A tyrosine on a surface loop is the landmark of this site on a Bacillales methyltransferase. Near it lie other aromatic residues, a strand bearing leucines, and a charged loop at the end of a helix.

The target sequence: MIEFGCGDGNQLKYMNYPNYLGMDISSTSIDICSKMFEKDEAKSFLLYNPKYFINNGYFTSDLVVCLDVLYHITNEDDFWKTLDDIFSCKASFIILYTRITKPEEFVHGIPTIQDRDILNCLSKYEDYKITEIIEQKYIKNCQEQVLLS

The starting minibinder, 86 residues long: MVLERTTENGSFTLEELKDGSYIVVLTNENGESLVIVTELTDEDLEKIKKLKETAKGKSFFRQLMRILLKTDGIRMYDKEDIPKLQ

Folding the sequences together gives this model.
């Protein structure tokens, strides 16, 4: 399993993956995770920078997960590079938890959020199909789970 | 300093550069490579040397990766860039 945006790793205390690579842009998050799971040989952590990350096939997994990351990437080049890196892992399954909005419903004026037509962006990756979109019924923030295969 | 290992599960080479950083080239069983330049402490190097003596197969490469990924200043390169880094 490879996770883009592992955060402080609290969610990982209850997970038992045989092989886990967690990535995050926050050096503080990576330091926390690395210390918390120092004795766990199944978990590795990498400070992620889309400008410097290169995957020529060495980083692969059956599952890639990216939760609440994509709409926070305001730089256009970094956004596309992050998507390319997600798909470069050649996972059998990709789980994205992100905002899904139409152009007429885009949020404006929030400095930490950039809405995009994410379903159209995902069409770039022709080896994958969207198999499921799960709407969040109890939270009205446009965040939805997208399963690709 | 130069360290290396080749197995059926992959290979690695580790070499010190003139500026005191280290180039590490990992290759998996499918021939795919990871090329990193990073800073290694004396403690990191001792862990890698001990790991080379004590761990085998996929466990060696997994534990090696965990050591390398925690290091300061890690940068990734294409294999074609290796001559420029040395």
């Amino acid at each position: 399993m490879i996770e883009f945006g592992c955060g402080d790793g609290n969610q990982l205390k209850y997970m038992n993956y045989p092989n886990y690579l967690g990535m995050d842009i926050s050096s503080t998050s990576i330091d926390i995770c690395s210390k918390m799971f120092e004795k766990d040989e199944a978990k590795s952590f990498l400070l992620y920078n889309p400008k410097y990350f290169i995957n020529n096939g060495y980083f692969t997994s059956d599952l890639v997960v990216c939760l609440d990351v994509l709409y926070h990437i305001t730089n256009e080049d970094d956004f596309w590079k992050t998507l390319d890196d997600i798909f470069s892992c050649k996972a059998s399954f990709i789980i994205l938890y992100t905002r899904i909005t139409k152009p007429e419903e885009f949020v404006h004026g929030i400095p930490t959020i950039q809405d995009r037509d994410i379903l159209n962006c995902l069409s770039k990756y022709e080896d994958y199909k969207i198999t499921e979109i799960i709407e969040q019924k109890y939270i009205k923030n446009c965040q939805e789970q997208v399963l690709l295969s | 300093m130069v360290l290396e290992r080749t197995t059926e599960n992959g290979s690695f080479t580790l070499e010190e550069l003139k500026d005191g950083s280290y180039i590490v080239v990992l290759t998996n069983e499918n021939g795919e490579s990871l090329v990193i330049v990073t800073e290694l402490t004396d403690e990191d190097l001792e862990k890698i040397k001990k790991l080379k003596e004590t761990a085998k197969g996929k466990s060696f490469f997994r534990q090696l990766m965990r050591i390398l990924l925690k290091t300061d200043g890690i940068r990734m390169y294409d294999k074609e860039d290796i001559p420029k880094l040395q």

That tyrosine is target Y58, and at the start binder residues L26, N28, L34 and M65 gather around it. Binder R66 reaches toward the charged loop, while binder M76 rests against target L46, F53, I54 and F59. Every complex here is a computed model, and every binding outcome is a prediction drawn from it, not a measurement. Each trial is compared with the parent sequence, meaning the best design up to that point.

## Trial 1: R66->I

R66->I, in the binder's second helix, is predicted to be deleterious. The arginine hydrogen bonds to the backbone of target F37, E38, D40 and K43 and lies against E41 and S44, whereas isoleucine keeps no lasting contact. Backbone carbonyls exposed at the end of a helix suit a long, positively charged donor, and a short hydrocarbon offers them nothing. R66 stays.

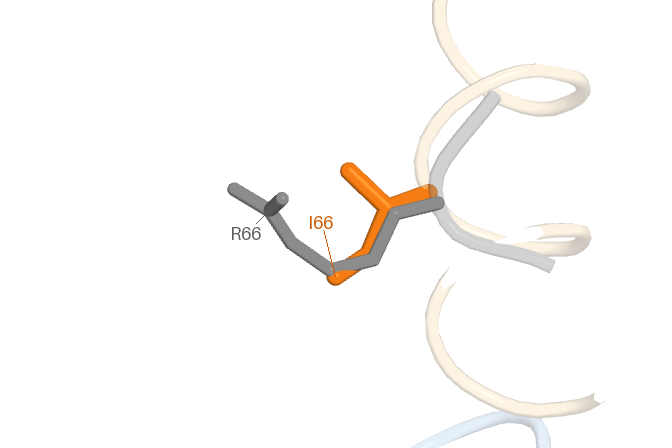
R66->I with the old side chain in gray and the new in orange; target residues, blue where they appear, are not drawn here. Dashes in these pictures mark polar contacts in a single prediction; the text goes by what most predictions agree on, which may be fewer bonds.

## Trial 2: L26->F + L34->N + R66->Q

With L26->F + L34->N + R66->Q, predicted affinity falls sharply. The model cannot place this variant reliably, so only the old contacts offer clues. Both leucines, on neighboring binder strands, touch target Y58, and L34 also meets F59. Phenylalanine may crowd that patch, asparagine makes it more polar, and glutamine lacks arginine's reach and charge. Any of them could be responsible, and none is kept.

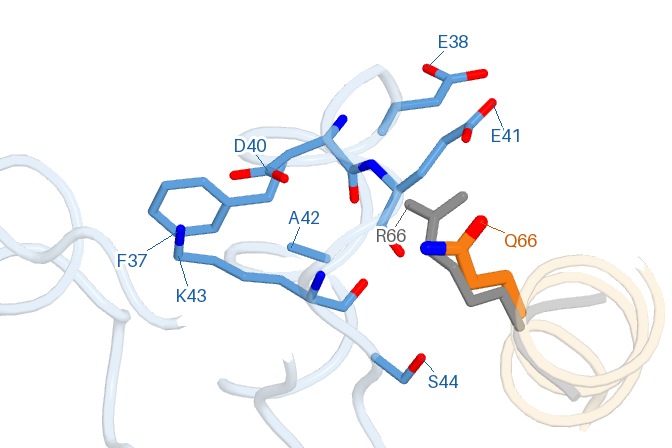
R66->Q, superposed on the parent's pose, with target F37, E38, D40 and K43.

## Trial 3: E32->N

E32->N makes the design more likely to bind, by the model. The glutamate, on the binder's fourth strand, simply rests against target G57. Asparagine keeps that contact and adds a hydrogen bond to the glycine's backbone. Glycine leaves its backbone accessible, and an amide can donate a hydrogen bond where a carboxylate cannot, which plausibly explains the gain. N32 enters the parent sequence.

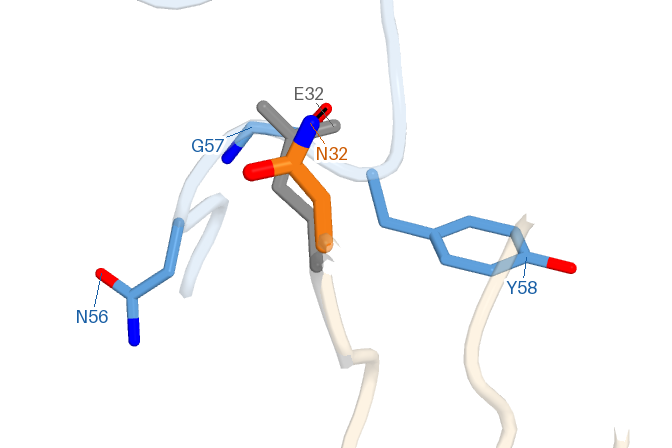
E32->N beside target N56, G57 and Y58.

## Trial 4: L26->I

L26->I, on the third strand, is computed to be unfavorable. Either side chain touches target Y58, but the variant loses the hydrogen bond from binder N32 to target G57. Branching closer to the backbone may shift how the sheet meets this loop. The parent sequence is unchanged.

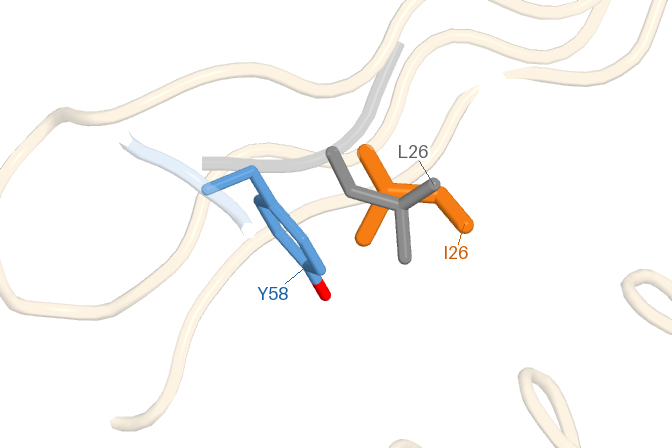
L26->I next to target Y58.

## Trial 5: L69->V + M76->I

After L69->V + M76->I, predicted affinity falls. Valine in the second helix still reaches target L46. Isoleucine on the fifth strand keeps target F53 and I54 but gives up methionine's contact with F59 and its backbone pairing with Y52. Binder R75 also lets go of Y52, and the bond to target G57 passes from binder N32 to N28. Shorter, branched side chains probably fill this hydrophobic surface less well, though their effects cannot be separated. Both are dropped.

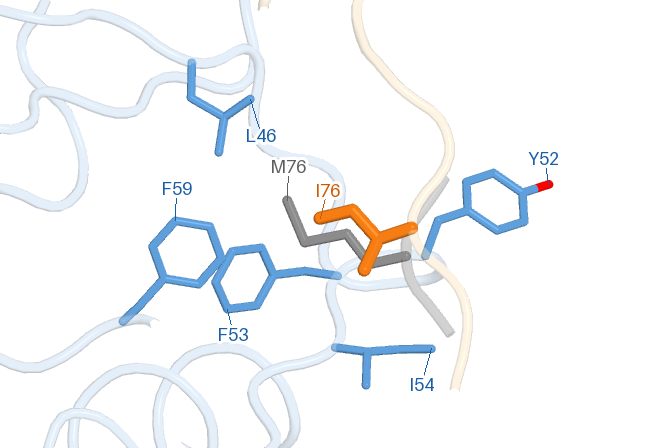
M76->I among target L46, Y52, F53, I54 and F59.

## Trial 6: R75->K

R75->K leaves the binder less likely to bind, by the model. This fifth-strand arginine both leans on target Y52 and hydrogen bonds to it, while lysine only leans on it. Since the charge is preserved, the missing bond is the likeliest cause. The parent sequence keeps arginine.

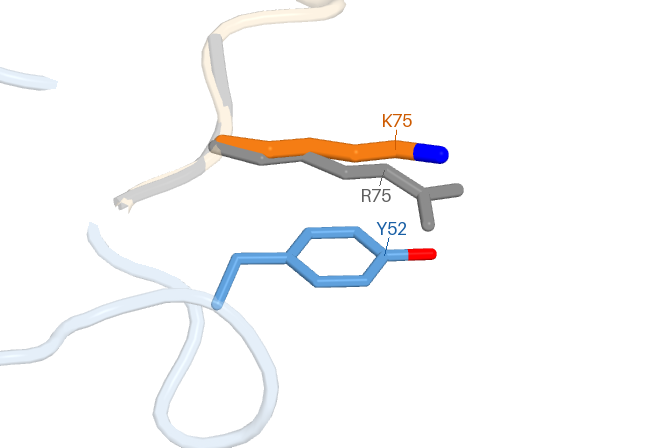
R75->K alongside target Y52.

## Trial 7: T71->L + K79->E

With T71->L + K79->E, predicted affinity rises. Neither original residue has a persistent target contact. The new loop leucine only grazes target L47, and the glutamate in the third helix makes no stable contact either.

The larger changes are nearby. Binder L69 and K70 now pair their backbones with target L47 and F45, respectively, and L69 picks up F59, while binder I74 leaves target L46. The benefit may come from reseating the binder loop along the target strand. Neither substitution can be credited alone, and both are carried forward.

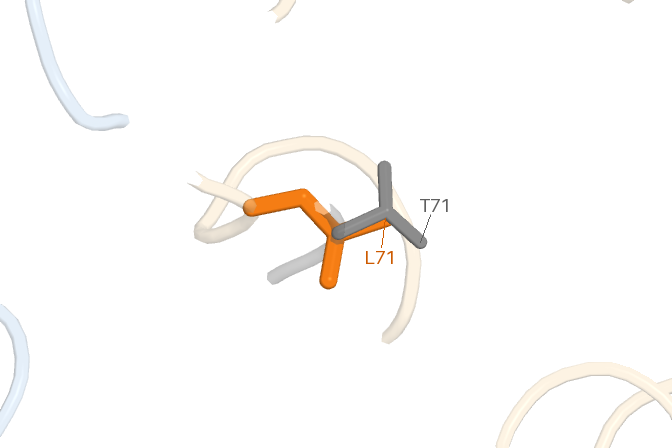
T71->L in close-up, with no target residue near enough to draw.

## Trial 8: L26->I + K70->P + D78->P

L26->I + K70->P + D78->P is predicted to be beneficial. I26 stays against target Y58. Proline at loop position 70 gives up the backbone bond to target F45 and lightly brushes I30, S34, F45 and L47. At loop position 78, proline trades aspartate's hydrogen bond to target N56 for contact with I54.

Elsewhere, the backbones of binder S33 and Y77 now bond to N56, and binder M76 reaches target L46. Binder N32 loses its bond to G57, and M65 its contact with F59. Prolines may stiffen the loops in a useful shape. Given trial 4, I26 may just be a passenger, but all three join the parent sequence.

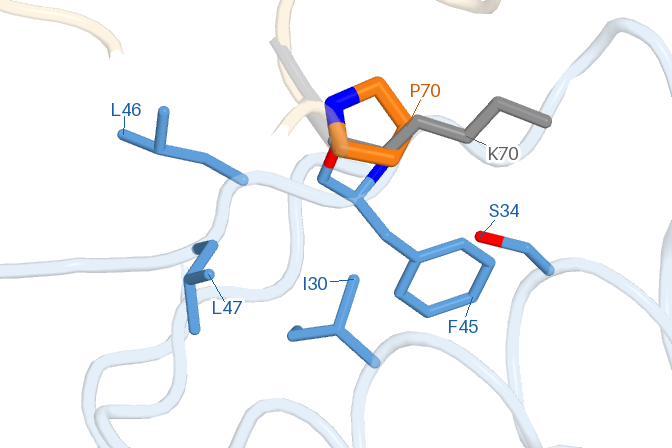
K70->P near target I30, S34, F45, L46 and L47.

## Trial 9: E79->D

E79->D is predicted to be neutral. In the parent, the backbone of E79 now hydrogen bonds to target N56. Aspartate preserves this and adds a side-chain bond and close contact with the same residue. The contacts do not explain why these additions bring no gain. E79 remains.

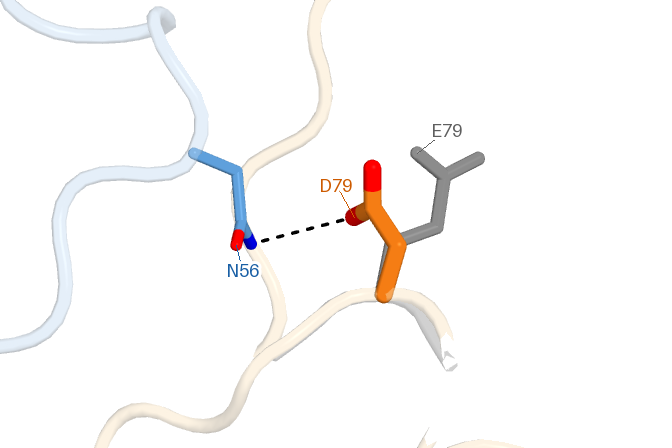
E79->D beside target N56.

## Trial 10: R75->K

When R75->K is made in the current parent sequence, predicted affinity holds about steady. As in trial 6, lysine stays against target Y52 but loses the hydrogen bond. Perhaps the backbone bonds acquired since then make this one matter less, so that the same substitution has a different cost in a different background. Arginine is retained.

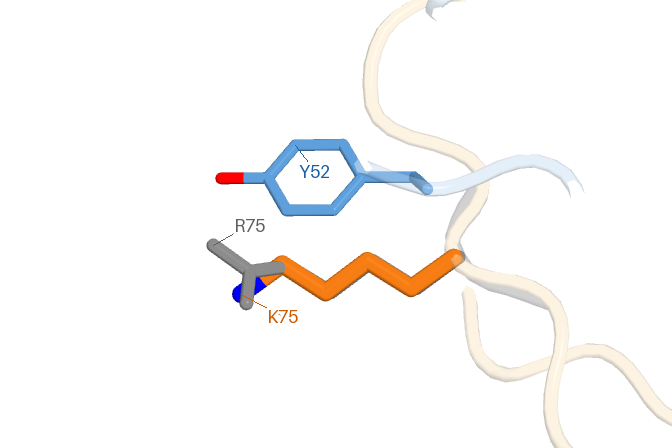
R75->K with target Y52.

## Trial 11: R66->M

R66->M is computed to be strongly unfavorable, and it is discarded. No dependable binding arrangement emerges. Methionine can mimic arginine's flexible stem, but it cannot donate hydrogen bonds to the backbone of target F37, E38, D40 and K43. Together with the isoleucine result, this suggests that the guanidinium head is what matters.

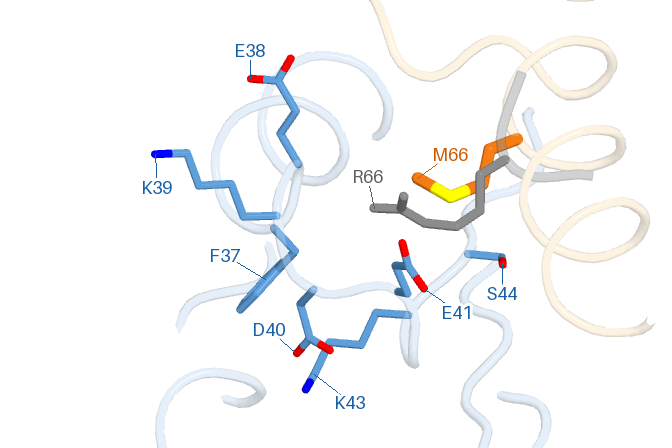
R66->M, overlaid on the parent's pose, with target F37 through E41, K43 and S44.

## Trial 12: L71->S + Y77->L

L71->S + Y77->L makes the design much less likely to bind, by the model. Serine skims target L47 just as leucine does. On the fifth strand, L77 loses the backbone bond to target N56 and only brushes I54 and N56. Binder M65 comes away from target Y58 and binder D72 from L47, although I74 regains target L46. These scattered changes suggest a shift in seating, which either substitution could cause. Neither is adopted.

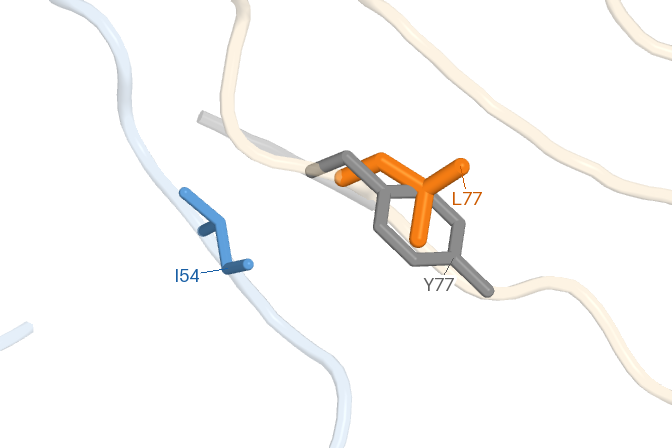
Y77->L near target I54.

## Trial 13: L69->R + R75->W

L69->R + R75->W is predicted to be severely deleterious. The model finds no convincing placement for the binder. In the parent, L69 sits against target L46 and F59, a hydrophobic spot where a charge would probably be costly. Tryptophan puts a bulky ring in place of the arginine that bonds to target Y52. The blame cannot be divided, and the parent sequence stands.

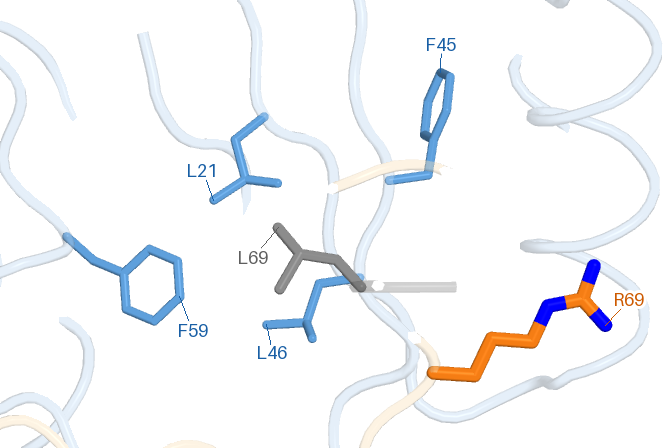
L69->R, laid over the parent's pose, with target L21, F45, L46 and F59.

## Trial 14: Y77->F

Y77->F leaves the design about as likely to bind as before, by the model. The bond to target N56 comes from this residue's backbone, and phenylalanine preserves it. The hydroxyl therefore looks dispensable. The ring may matter more, although trial 12 does not isolate that. Y77 stays.

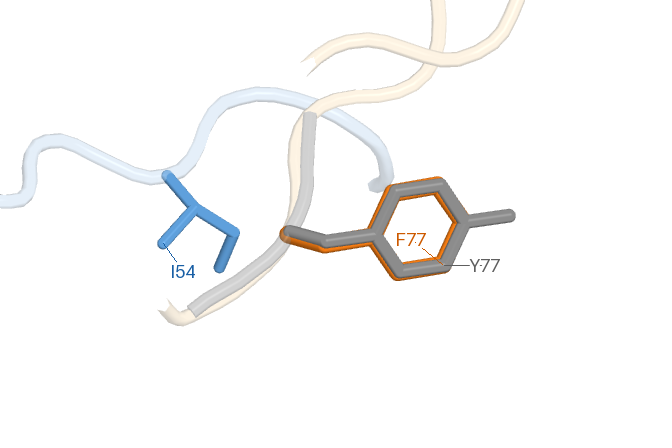
Y77->F next to target I54.

## Trial 15: I26->M + D72->L + R75->Y

With I26->M + D72->L + R75->Y, predicted affinity falls steeply. The complex is too uncertain for new contacts to be read. The old residues meet target Y58, L47 and Y52, respectively, so separate parts of the interface change at once. Leucine might seem a natural partner for L47, but aspartate often helps a loop turn and could be doing so here. All three are set aside.

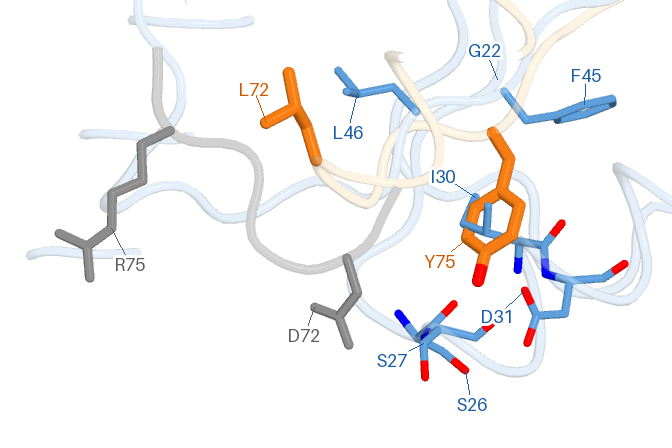
R75->Y and D72->L, superposed on the parent's pose, with target residues including S27, I30, F45 and L46.

## Trial 16: S33->A + D72->P

S33->A + D72->P is computed to be highly unfavorable. In the parent, the backbone of fourth-strand S33 bonds to target N56, and D72 rests on L47. The variant docks differently, with A33 just reaching target S92 and P72 against Y97, Q136 and I139. Proline may force an unsuitable loop shape, though alanine's part is not tested separately. The pair is not kept.

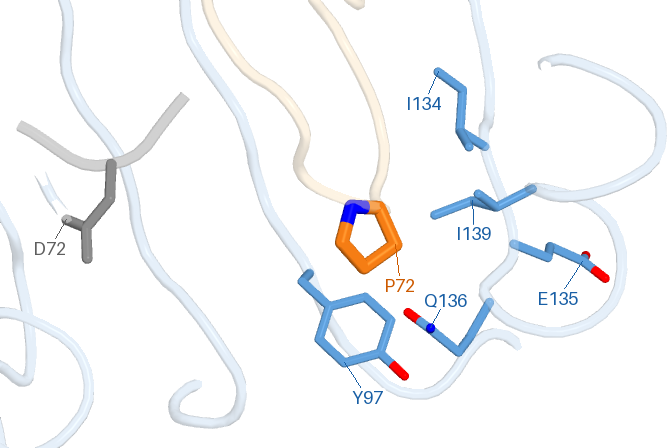
D72->P with target Y97, Q136 and I139, the parent binder overlaid on the variant's pose.

## Trial 17: P70->E

P70->E makes the binder far less likely to bind, by the model. Glutamate replaces proline's light contacts with a hydrogen bond to the backbone of target F45. However, binder L69 loses its backbone pairing with target L47, D72 leaves L47, and R66 leaves target S44. Proline's value in this background seems to lie in positioning its neighbors, and it remains in place.

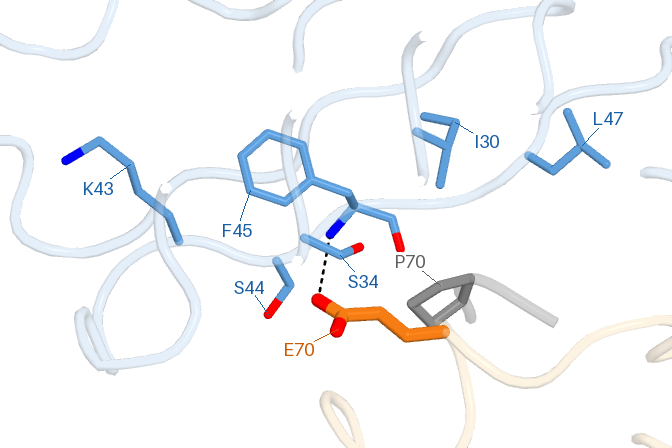
P70->E amid target I30, S34, S44, F45 and L47.

## Trial 18: N28->Y + D72->S + P78->D

N28->Y + D72->S + P78->D is predicted to be strongly deleterious. The model settles on no trustworthy complex. The parent residues touch target Y58, L47 and I54, respectively. Tyrosine on the third strand may crowd Y58, and the other two may loosen their loops. Earlier parents dock with D78, so that reversion is unlikely to be the whole explanation. None is carried forward.

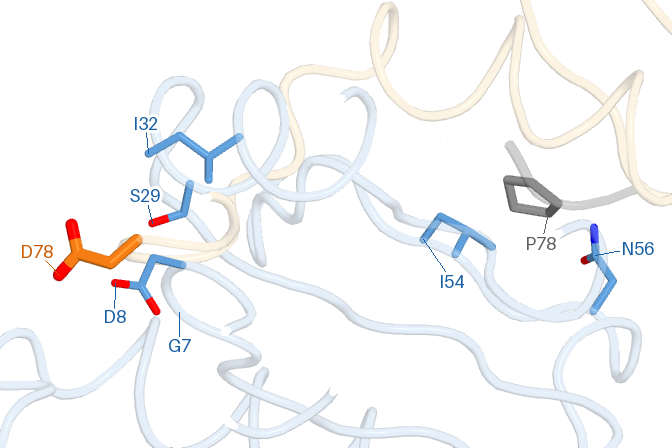
P78->D, placed on the parent's pose, with target residues including I54 and N56.

## The resulting design

The best design is the one from trial 8, which carries L26->I + E32->N + K70->P + T71->L + D78->P + K79->E. Its predicted affinity is far above that of the start, and its interface is modeled with confidence.

Its sequence: MVLERTTENGSFTLEELKDGSYIVVITNENGNSLVIVTELTDEDLEKIKKLKETAKGKSFFRQLMRILLPLDGIRMYPEEDIPKLQ

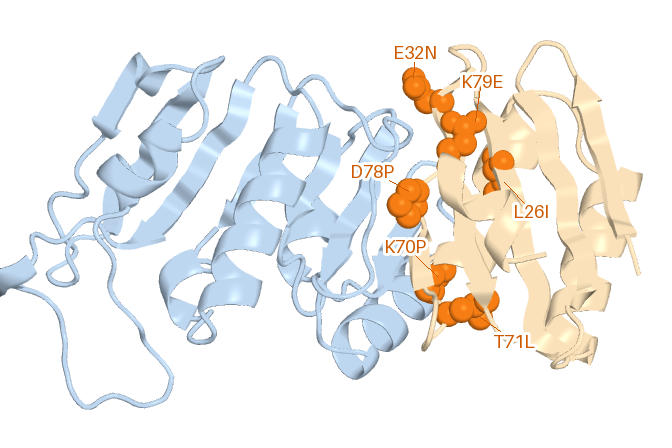
The whole final complex, with the target in pale blue, the binder in pale orange, and side chains that differ from the start as orange spheres.

The predictions most clearly favor arginine at binder position 66, donating hydrogen bonds to the backbone where the target helix ends at F37. They also favor hydrophobic cover for the aromatic part of the site: binder I26, L34 and M65 around target Y58, with N28 and N32 at the rim, and leucine at 69 and methionine at 76 against target L46 and F59, the methionine also reaching F53 and I54.

Much of the remaining interface uses the binder's backbone, which bonds to target L47, Y52 and N56. The favored loops have prolines at 70 and 78, leucine at 71 and aspartate at 72, though only P70 is tested alone. In the final background, the model tolerates arginine or lysine at 75, tyrosine or phenylalanine at 77, and either acidic residue at 79.

The predictions argue against hydrophobic replacements at 66 and glutamate at 70. With less certainty, because the substitutions come in groups, they also disfavor polar or charged residues at 34 and 69, shorter branched ones at 69 and 76, aromatic rings at 26, 28 and 75, and replacing D72.